Antibody substitutions against a methionine sulfoxide reductase

A glutamate stood out in this site on peptide-methionine (S)-S-oxide reductase from Rhodobacterales: a negative charge on strands that also displayed isoleucine, valine and several threonines.

Target: MTPPADLPALLAAVPAGTSTGRACDKRYIVTRNQFNAGRSTKLVAEELGGGDYISMNFYNLASGPRLYPCEMPAEKVIAFLRAYVADPVPTPCAD

Starting antibody Fv: VH: QVQLQQSGPRLVRPSQTLSLTCAISGDSISREFILWSWIRQSPSRGLEWLGRTYYFDEWYNDYAVSVKSRITVNPDTSRNQFTLQLNSVTPEDTALYYCARADLKEGSWGFDYWGQGTLVTVSS VL: QSALTQPASVSGSPGQSITISCTGTSSDGGRFHFLSWYQQHPDKAPKVLLYDVSKRASGVSSRFSGSKSGNTASLTISGLQAEDQADYHCSSDAGPRGVVFGGGTKLTVL

The two are predicted to dock like this:
């Protein structure tokens, strides 16, 4: 499907690789990986304690951006990304 | 080098609780982005993931639906180990039990270290 | 059965290449969250070969490679050797179902 205009920026705000964060008072382990020179993105989020998960693929095609949820409604993925706030990345310790 | 050393009884009677321990050396059970799992293997079911424990500011568990009502996986930070308890066992719980580690580094969810395995027989 | 389907057995001769498949029950790519491959010799614990479809674990020979097309992941072993005779398992994180393993494939080296 064609995603809302804010989705690419929300997706880019998720740290690359595996990290943690929150959405709607729930904590998640989130993995965001990019492929094909950044034109393809896969995101999987799993709630700590196993209650919920989010899975999607995102493509920057010549015909426009496309969102593909994985066995869930697109609305669920969109709501998650709009609510998600990544945890701060730890600052390297001086000692 | 990381090592997982299993211990526990090899024979359990039906309706009792199966209990196993996995002792960790070369790593810390409370290290973030590390998942500590129990997995079993039988001829009829193959490899079957049972559950895990992990730490992010506090302890979490995930359990396989097939055993969720009977399973507990507990960390023991003072001994750097974790345990499996499986209640109300039947002969169908007879299997080779493994503990295993998964390191979530950069999207890697594979089990990189395994215990030696403990064959548990459930019989009268 | 598991949601990941593998052939029960495959065989090959020394020096040949063989491929073992791992197919999800759904045609969408989301079913293969973080797919891994394991080698298991008799009476031994499994040993991880590949992460994320194609990333070799430390110390694993370049004779082992992985790929994915649609809903099927493949493990390829080139230059088949006698010690490659073992059971091979795929696994993936299946969201709310936790971790799922394939049924396993017995490789015989003739």
């Amino acid at each position: 499907m064609t995603p809302p205009a804010d989705l690419p920026a929300l997706l880019a705000a998720v740290p690359a690789g595996t990290s943690t964060g929150r959405a709607c008072d729930k904590r998640y382990i989130v993995t965001r990986n990019q492929f094909n020179a950044g034109r393809s993105t896969k995101l999987v989020a799993e709630e700590l304690g196993g209650g919920d998960y989010i899975s999607m693929n995102f493509y920057n095609l010549a015909s426009g951006p496309r969102l593909y949820p994985c066995e869930m409604p697109a609305e669920k993925v969109i709501a998650f990304l709009r609510a998600y706030v990544a945890d701060p990345v730890p600052t390297p310790c001086a000692d | 080098q990381v090592q997982l050393q299993q211990s526990g009884p090899r024979l359990v009677r039906p309706s009792q609780t199966l209990s196993l321990t996995c002792a960790i050396s070369g790593d810390s059970i409370s290290r973030e982005f590390i998942l500590w799992s129990w997995i079993r293997q039988s001829p009829s079911r193959g490899l079957e993931w049972l559950g895990r424990t992990y730490y992010f500011d506090e302890w979490y568990n995930d359990y396989a639906v097939s055993v969720k009502s009977r399973i507990t996986v507990n960390p023991d930070t003072s001994r750097n180990q974790f345990t499996l308890q499986l209640n109300s066992v039947t002969p169908e719980d007879t299997a080779l039990y493994y503990c295993a580690r998964a390191d979530l580094k950069e999207g890697s969810w594979g089990f990189d270290y395994w215990g030696q395995g403990t064959l548990v027989t459930v019989s009268s | 059965q598991s949601a990941l389907t593998q052939p029960a057995s495959v065989s090959g001769s020394p020096g040949q290449s063989i491929t073992i498949s791992c197919t999800g029950t759904s045609s969408d790519g989301g079913r293969f969250h973080f797919l891994s491959w394991y080698q298991q010799h008799p009476d031994k614990a499994p040993k991880v070969l590949l992460y994320d479809v194609s990333k070799r674990a430390s110390g694993v020979s370049s004779r082992f490679s992985g790929s994915k097309s649609g809903n099927t992941a493949s493990l390829t072993i080139s230059g088949l050797q006698a010690e490659d005779q073992a059971d091979y398992h795929c696994s993936s994180d299946a969201g709310p179902r936790g971790v799922v393993f394939g049924g396993g494939t017995k490789l015989t080296v003739l």

All structures and changes in binding described here were predicted by computation, not measured. Antibody residues carry HC or LC for heavy or light chain, and unprefixed residues belong to the target. Numbering is sequential along each chain. Each step was made from, and compared with, the best design so far, called the reference.

From what the model said, HC F56M likely diminished binding greatly. The CDR-H2 phenylalanine had rested against Thr20, Ile29 and Leu48, its backbone hydrogen-bonded to Arg27. With methionine the antibody could not be placed reliably, suggesting that a flexible chain was a poor substitute for the broad ring.

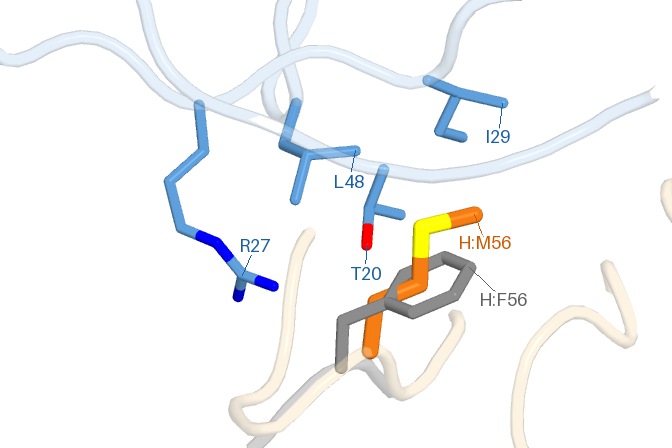
HC F56M laid onto the reference pose, with the old side chain gray, the new one orange, and target Thr20, Arg27, Ile29 and Leu48 blue. Each close-up shows one of several predicted models, with close polar atoms joined by dashes; the discussion ignores those that don't recur across predictions.

The HC Y54N variant was predicted to bind less avidly than the reference. In CDR-H2, the tyrosine had touched Leu48 and hydrogen-bonded to the Gly49 backbone. Asparagine bonded to Asn36 in a different pose, perhaps because it was too short to hold the original loop.

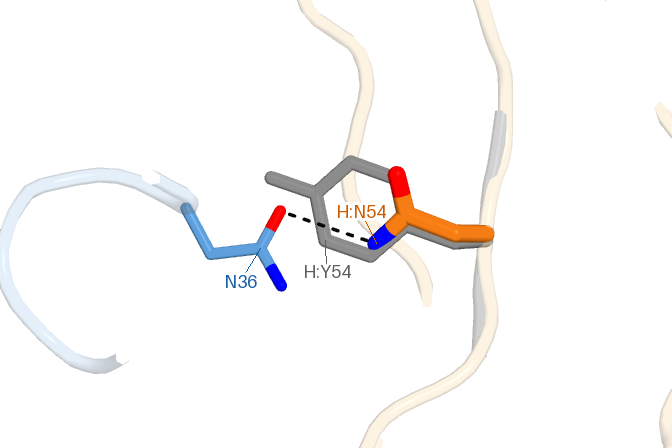
HC Y54N near Asn36, with the old binder laid onto the new pose.

Given HC F33S + HC G107Y, the variant was expected to fall far short of the reference. HC Phe33 in CDR-H1 had covered Thr18, Ser19 and Thr20, while HC Gly107 in CDR-H3 only grazed Thr18 and Thr31. No dependable pose emerged, and either lost packing or added bulk could have been responsible.

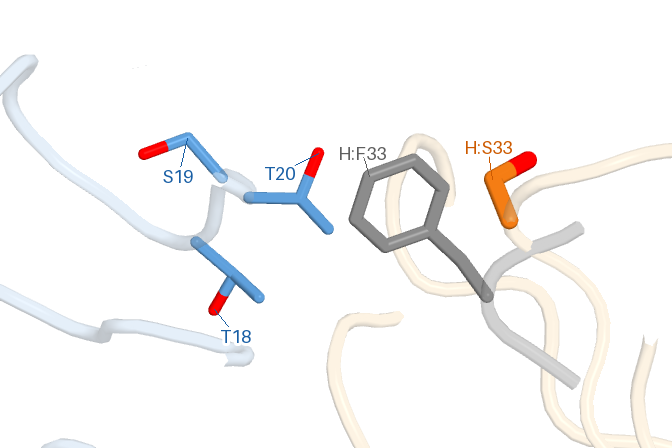
HC F33S with Thr18, Ser19 and Thr20.

HC F33Q amounted to a large predicted downgrade. The binding mode again became uncertain, this time from replacing that ring alone. A polar side chain probably could not reproduce its flat contact along the strand.

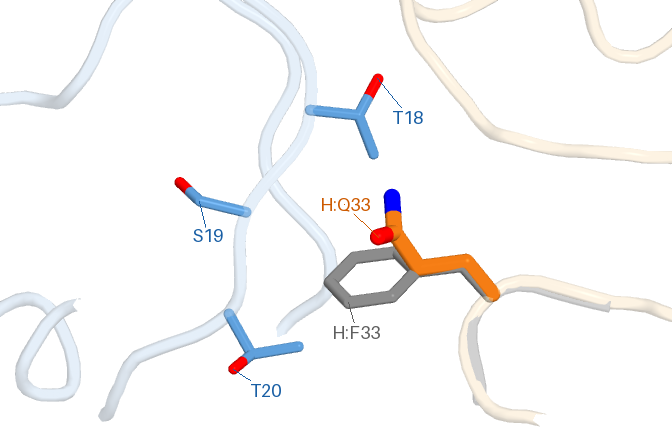
HC F33Q laid onto the reference pose beside Thr18, Ser19 and Thr20.

According to the model, LC G95L likely enhanced binding, and it became the reference. Glycine in CDR-L3 had scarcely reached Glu46 and Tyr53, whereas leucine lay against Glu46. Filling that space apparently outweighed the loss of a backbone hydrogen bond from HC Leu104 to Thr18.

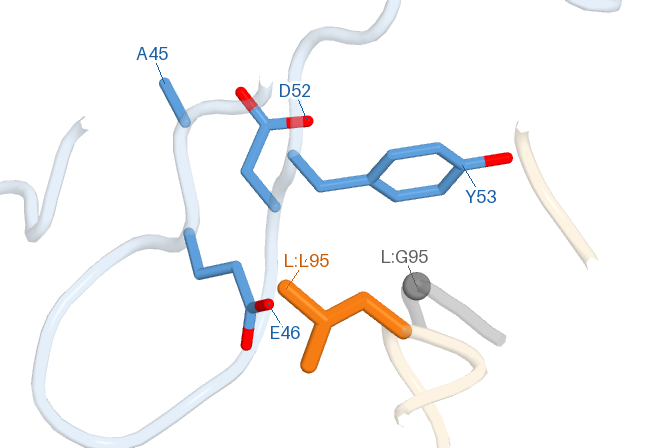
LC G95L with Ala45, Glu46, Asp52 and Tyr53.

The LC P96R variant was predicted to bind about as well as the reference, and was not kept. Arginine preserved this CDR-L3 position's contact with Tyr53 and added Asp52, but HC Asp62 lost a hydrogen bond to the Gly49 backbone. The changes may have cancelled out.

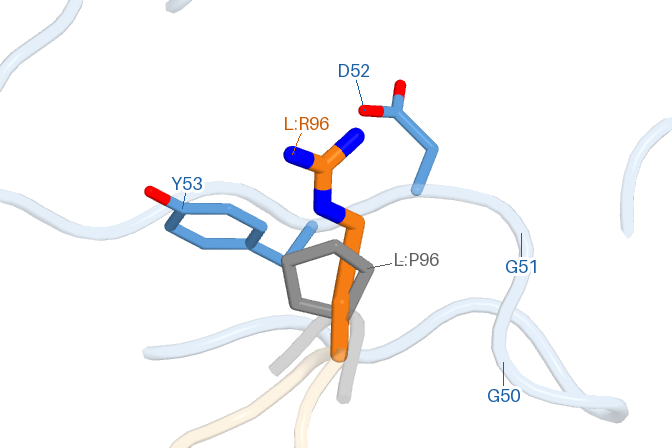
LC P96R with Gly50, Gly51, Asp52 and Tyr53.

With HC L35F, the variant was expected to surpass the reference, and it was carried forward. The CDR-H1 leucine had made no lasting contact, but the larger phenylalanine reached Ile29, a natural hydrophobic partner. HC Leu104 regained its bond to Thr18, and LC Arg97 gained a salt bridge to Glu46 and a hydrogen bond to the Glu47 backbone, although HC Asp62 stopped packing against Gly49.

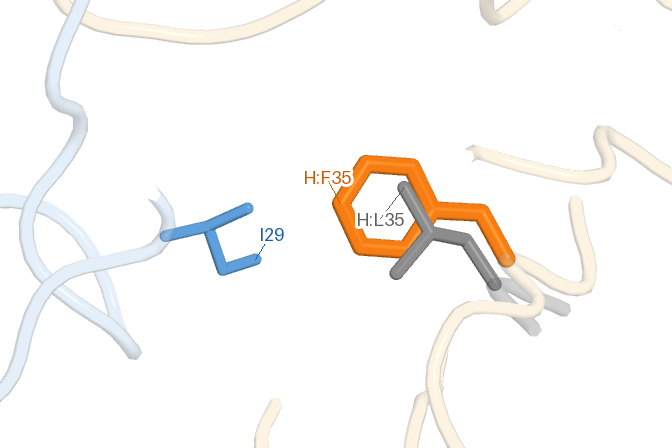
HC L35F beside Ile29.

LC L95Y was best read as a downgrade to modelled binding. Leucine by then touched both Glu46 and Tyr53, and tyrosine retained only Tyr53. Since leucine had also beaten glycine, the space seemed suited to a medium aliphatic side chain.

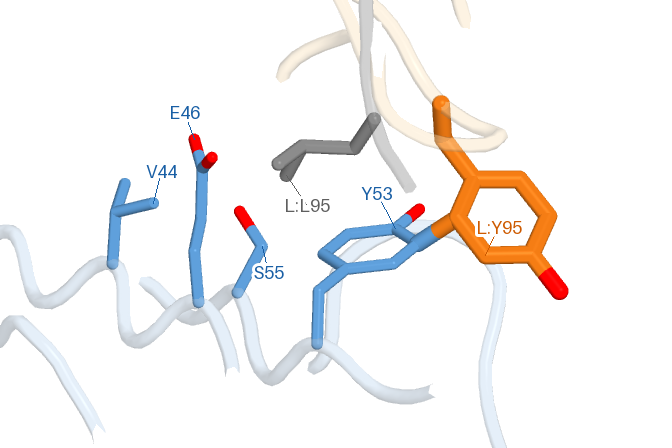
LC L95Y with Val44, Glu46, Tyr53 and Ser55.

The model indicated that LC R31D likely weakened binding. The CDR-L1 arginine only brushed Cys70 and Glu71 in the reference, but aspartate put a negative charge beside Glu71. Repulsion was a plausible cause, and LC Arg97 also lost its bond to Glu47. New contacts from LC Asp28 and LC His33 apparently did not compensate.

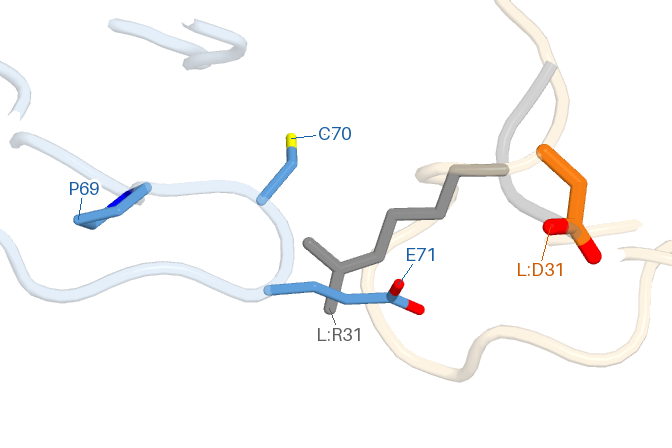
LC R31D with Pro69, Cys70 and Glu71.

The HC R52Y + HC F56Y variant was predicted to bind far less avidly than the reference. In CDR-H2, HC Tyr52 offered nothing in place of arginine's salt bridge to Glu46. HC Tyr56 hydrogen-bonded to Thr20 and Asp87 but left Ile29. HC Leu104 and HC Trp109 also left Ile29, while HC Phe33 and HC Tyr54 reached it. The cost could not be assigned to either substitution alone.

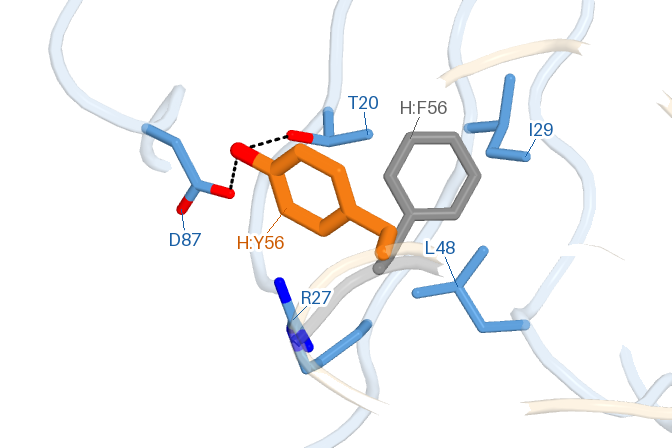
HC F56Y with Thr20, Arg27, Ile29, Leu48 and Asp87.

Given HC Y54P + LC F32M, binding was expected to fall far below that of the reference. HC Tyr54 had bonded to the Gly49 backbone, and the backbone of LC Phe32 in CDR-L1 to Lys42. Neither replacement held a contact. HC Phe35, HC Asp57 and HC Tyr60 lost interactions too, so proline may have distorted CDR-H2, though this step did not isolate it.

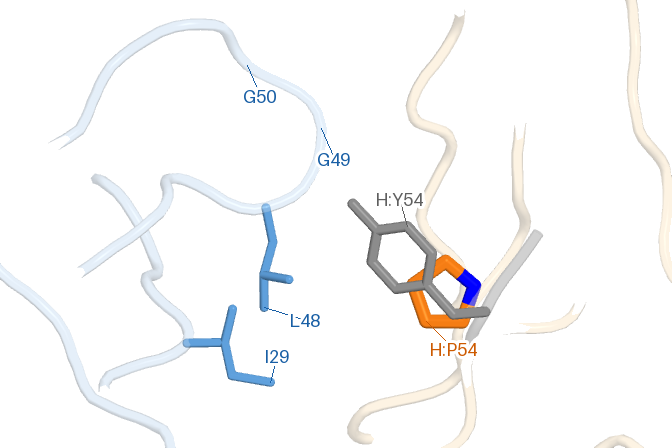
HC Y54P with Ile29, Leu48, Gly49 and Gly50.

HC N61Q + HC W109R counted as a predicted upgrade, and both entered the reference. The CDR-H3 tryptophan had leaned on Ile29 and Glu46. Arginine instead formed a salt bridge with Glu46, while HC Arg52 and LC Arg97 lost theirs. HC Asn61 in CDR-H2 had hardly met Gly49, and glutamine made no stable contact. Elsewhere, the LC Gly29 backbone gained a hydrogen bond to Glu71, and HC Asp62 lost one to Gly50. A better placed charge was a reasonable explanation, but neither substitution was tried alone.

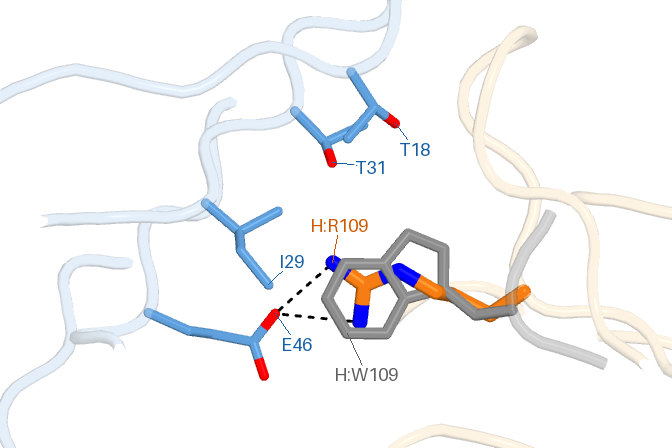
HC W109R with Thr18, Ile29, Thr31 and Glu46.

By the model's account, HC Y60W + LC G29R likely reduced binding sharply. Tryptophan kept the CDR-H2 tyrosine's contacts with Leu48 and Gly49, while arginine in CDR-L1 lost the backbone bond to Glu71. Glycine may have allowed a necessary loop shape, although the larger ring could also have mattered.

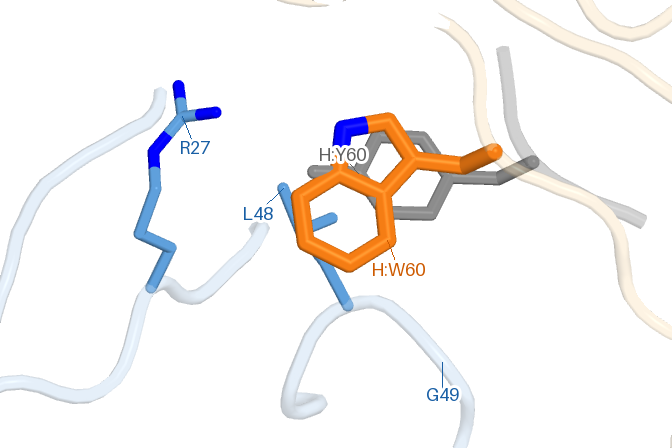
HC Y60W with Arg27, Leu48 and Gly49.

The HC Y60F + LC G29L variant was predicted to bind much less avidly than the reference. Phenylalanine held Leu48 but not Gly49, leucine lost the Glu71 bond, and the pose shifted. Both steps at these positions changed them together, leaving their separate roles unresolved.

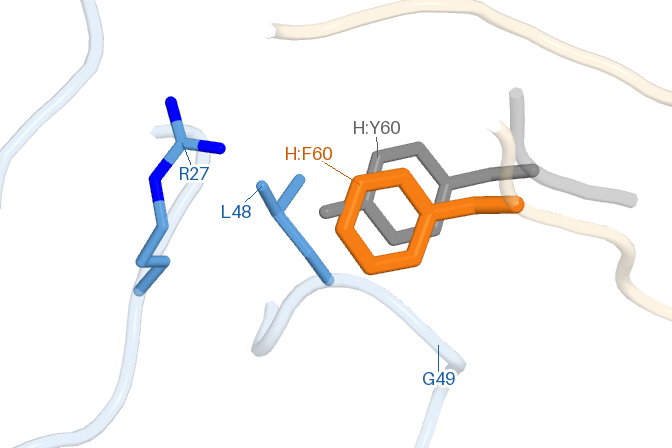
HC Y60F with Arg27, Leu48 and Gly49.

With HC R109N, the variant was expected to trail the reference by a wide margin. Short, neutral asparagine gave up the Glu46 salt bridge, and the LC Gly29 bond to Glu71 also disappeared. LC His33 reached Lys42 and LC Arg97 reached Gly50, evidently too little to replace the charge pair.

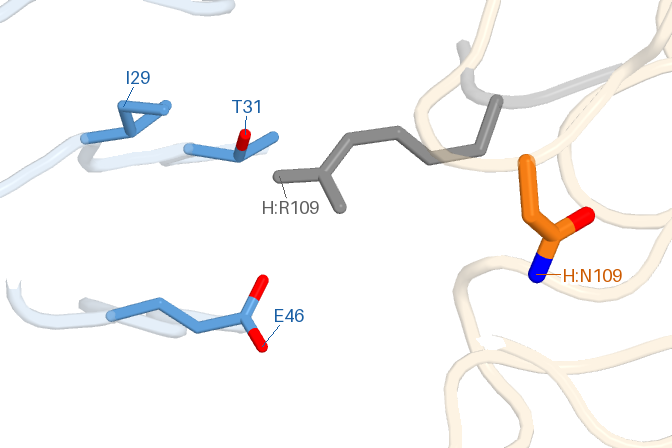
HC R109N with Ile29, Thr31 and Glu46.

The best design overall carried HC L35F + HC N61Q + HC W109R + LC G95L. It was predicted to bind far better than the start, with a confidently modelled interface.

Final sequence: VH: QVQLQQSGPRLVRPSQTLSLTCAISGDSISREFIFWSWIRQSPSRGLEWLGRTYYFDEWYQDYAVSVKSRITVNPDTSRNQFTLQLNSVTPEDTALYYCARADLKEGSRGFDYWGQGTLVTVSS VL: QSALTQPASVSGSPGQSITISCTGTSSDGGRFHFLSWYQQHPDKAPKVLLYDVSKRASGVSSRFSGSKSGNTASLTISGLQAEDQADYHCSSDALPRGVVFGGGTKLTVL

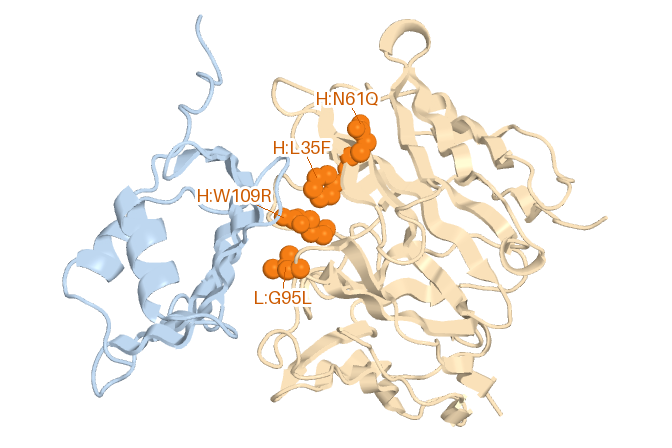
The final complex, with the target pale blue, the antibody pale orange, and side chains that differ from the start as orange spheres.

The predictions favored phenylalanines over the strands: HC Phe33 across Thr18 to Thr20, HC Phe35 on Ile29, and HC Phe56 against Thr20, Ile29 and Leu48. Around Glu46, they favored a long, positive side chain at HC 109 and a medium aliphatic one at LC 95. They also supported keeping HC Tyr54, and more tentatively HC Tyr60 on the Leu48 loop and LC Gly29 by Glu71. The changes to avoid were polar or flexible replacements for the heavy-chain rings at 33, 54 and 56, tyrosine at LC 95, a short neutral residue at HC 109, and added negative charge beside Glu71.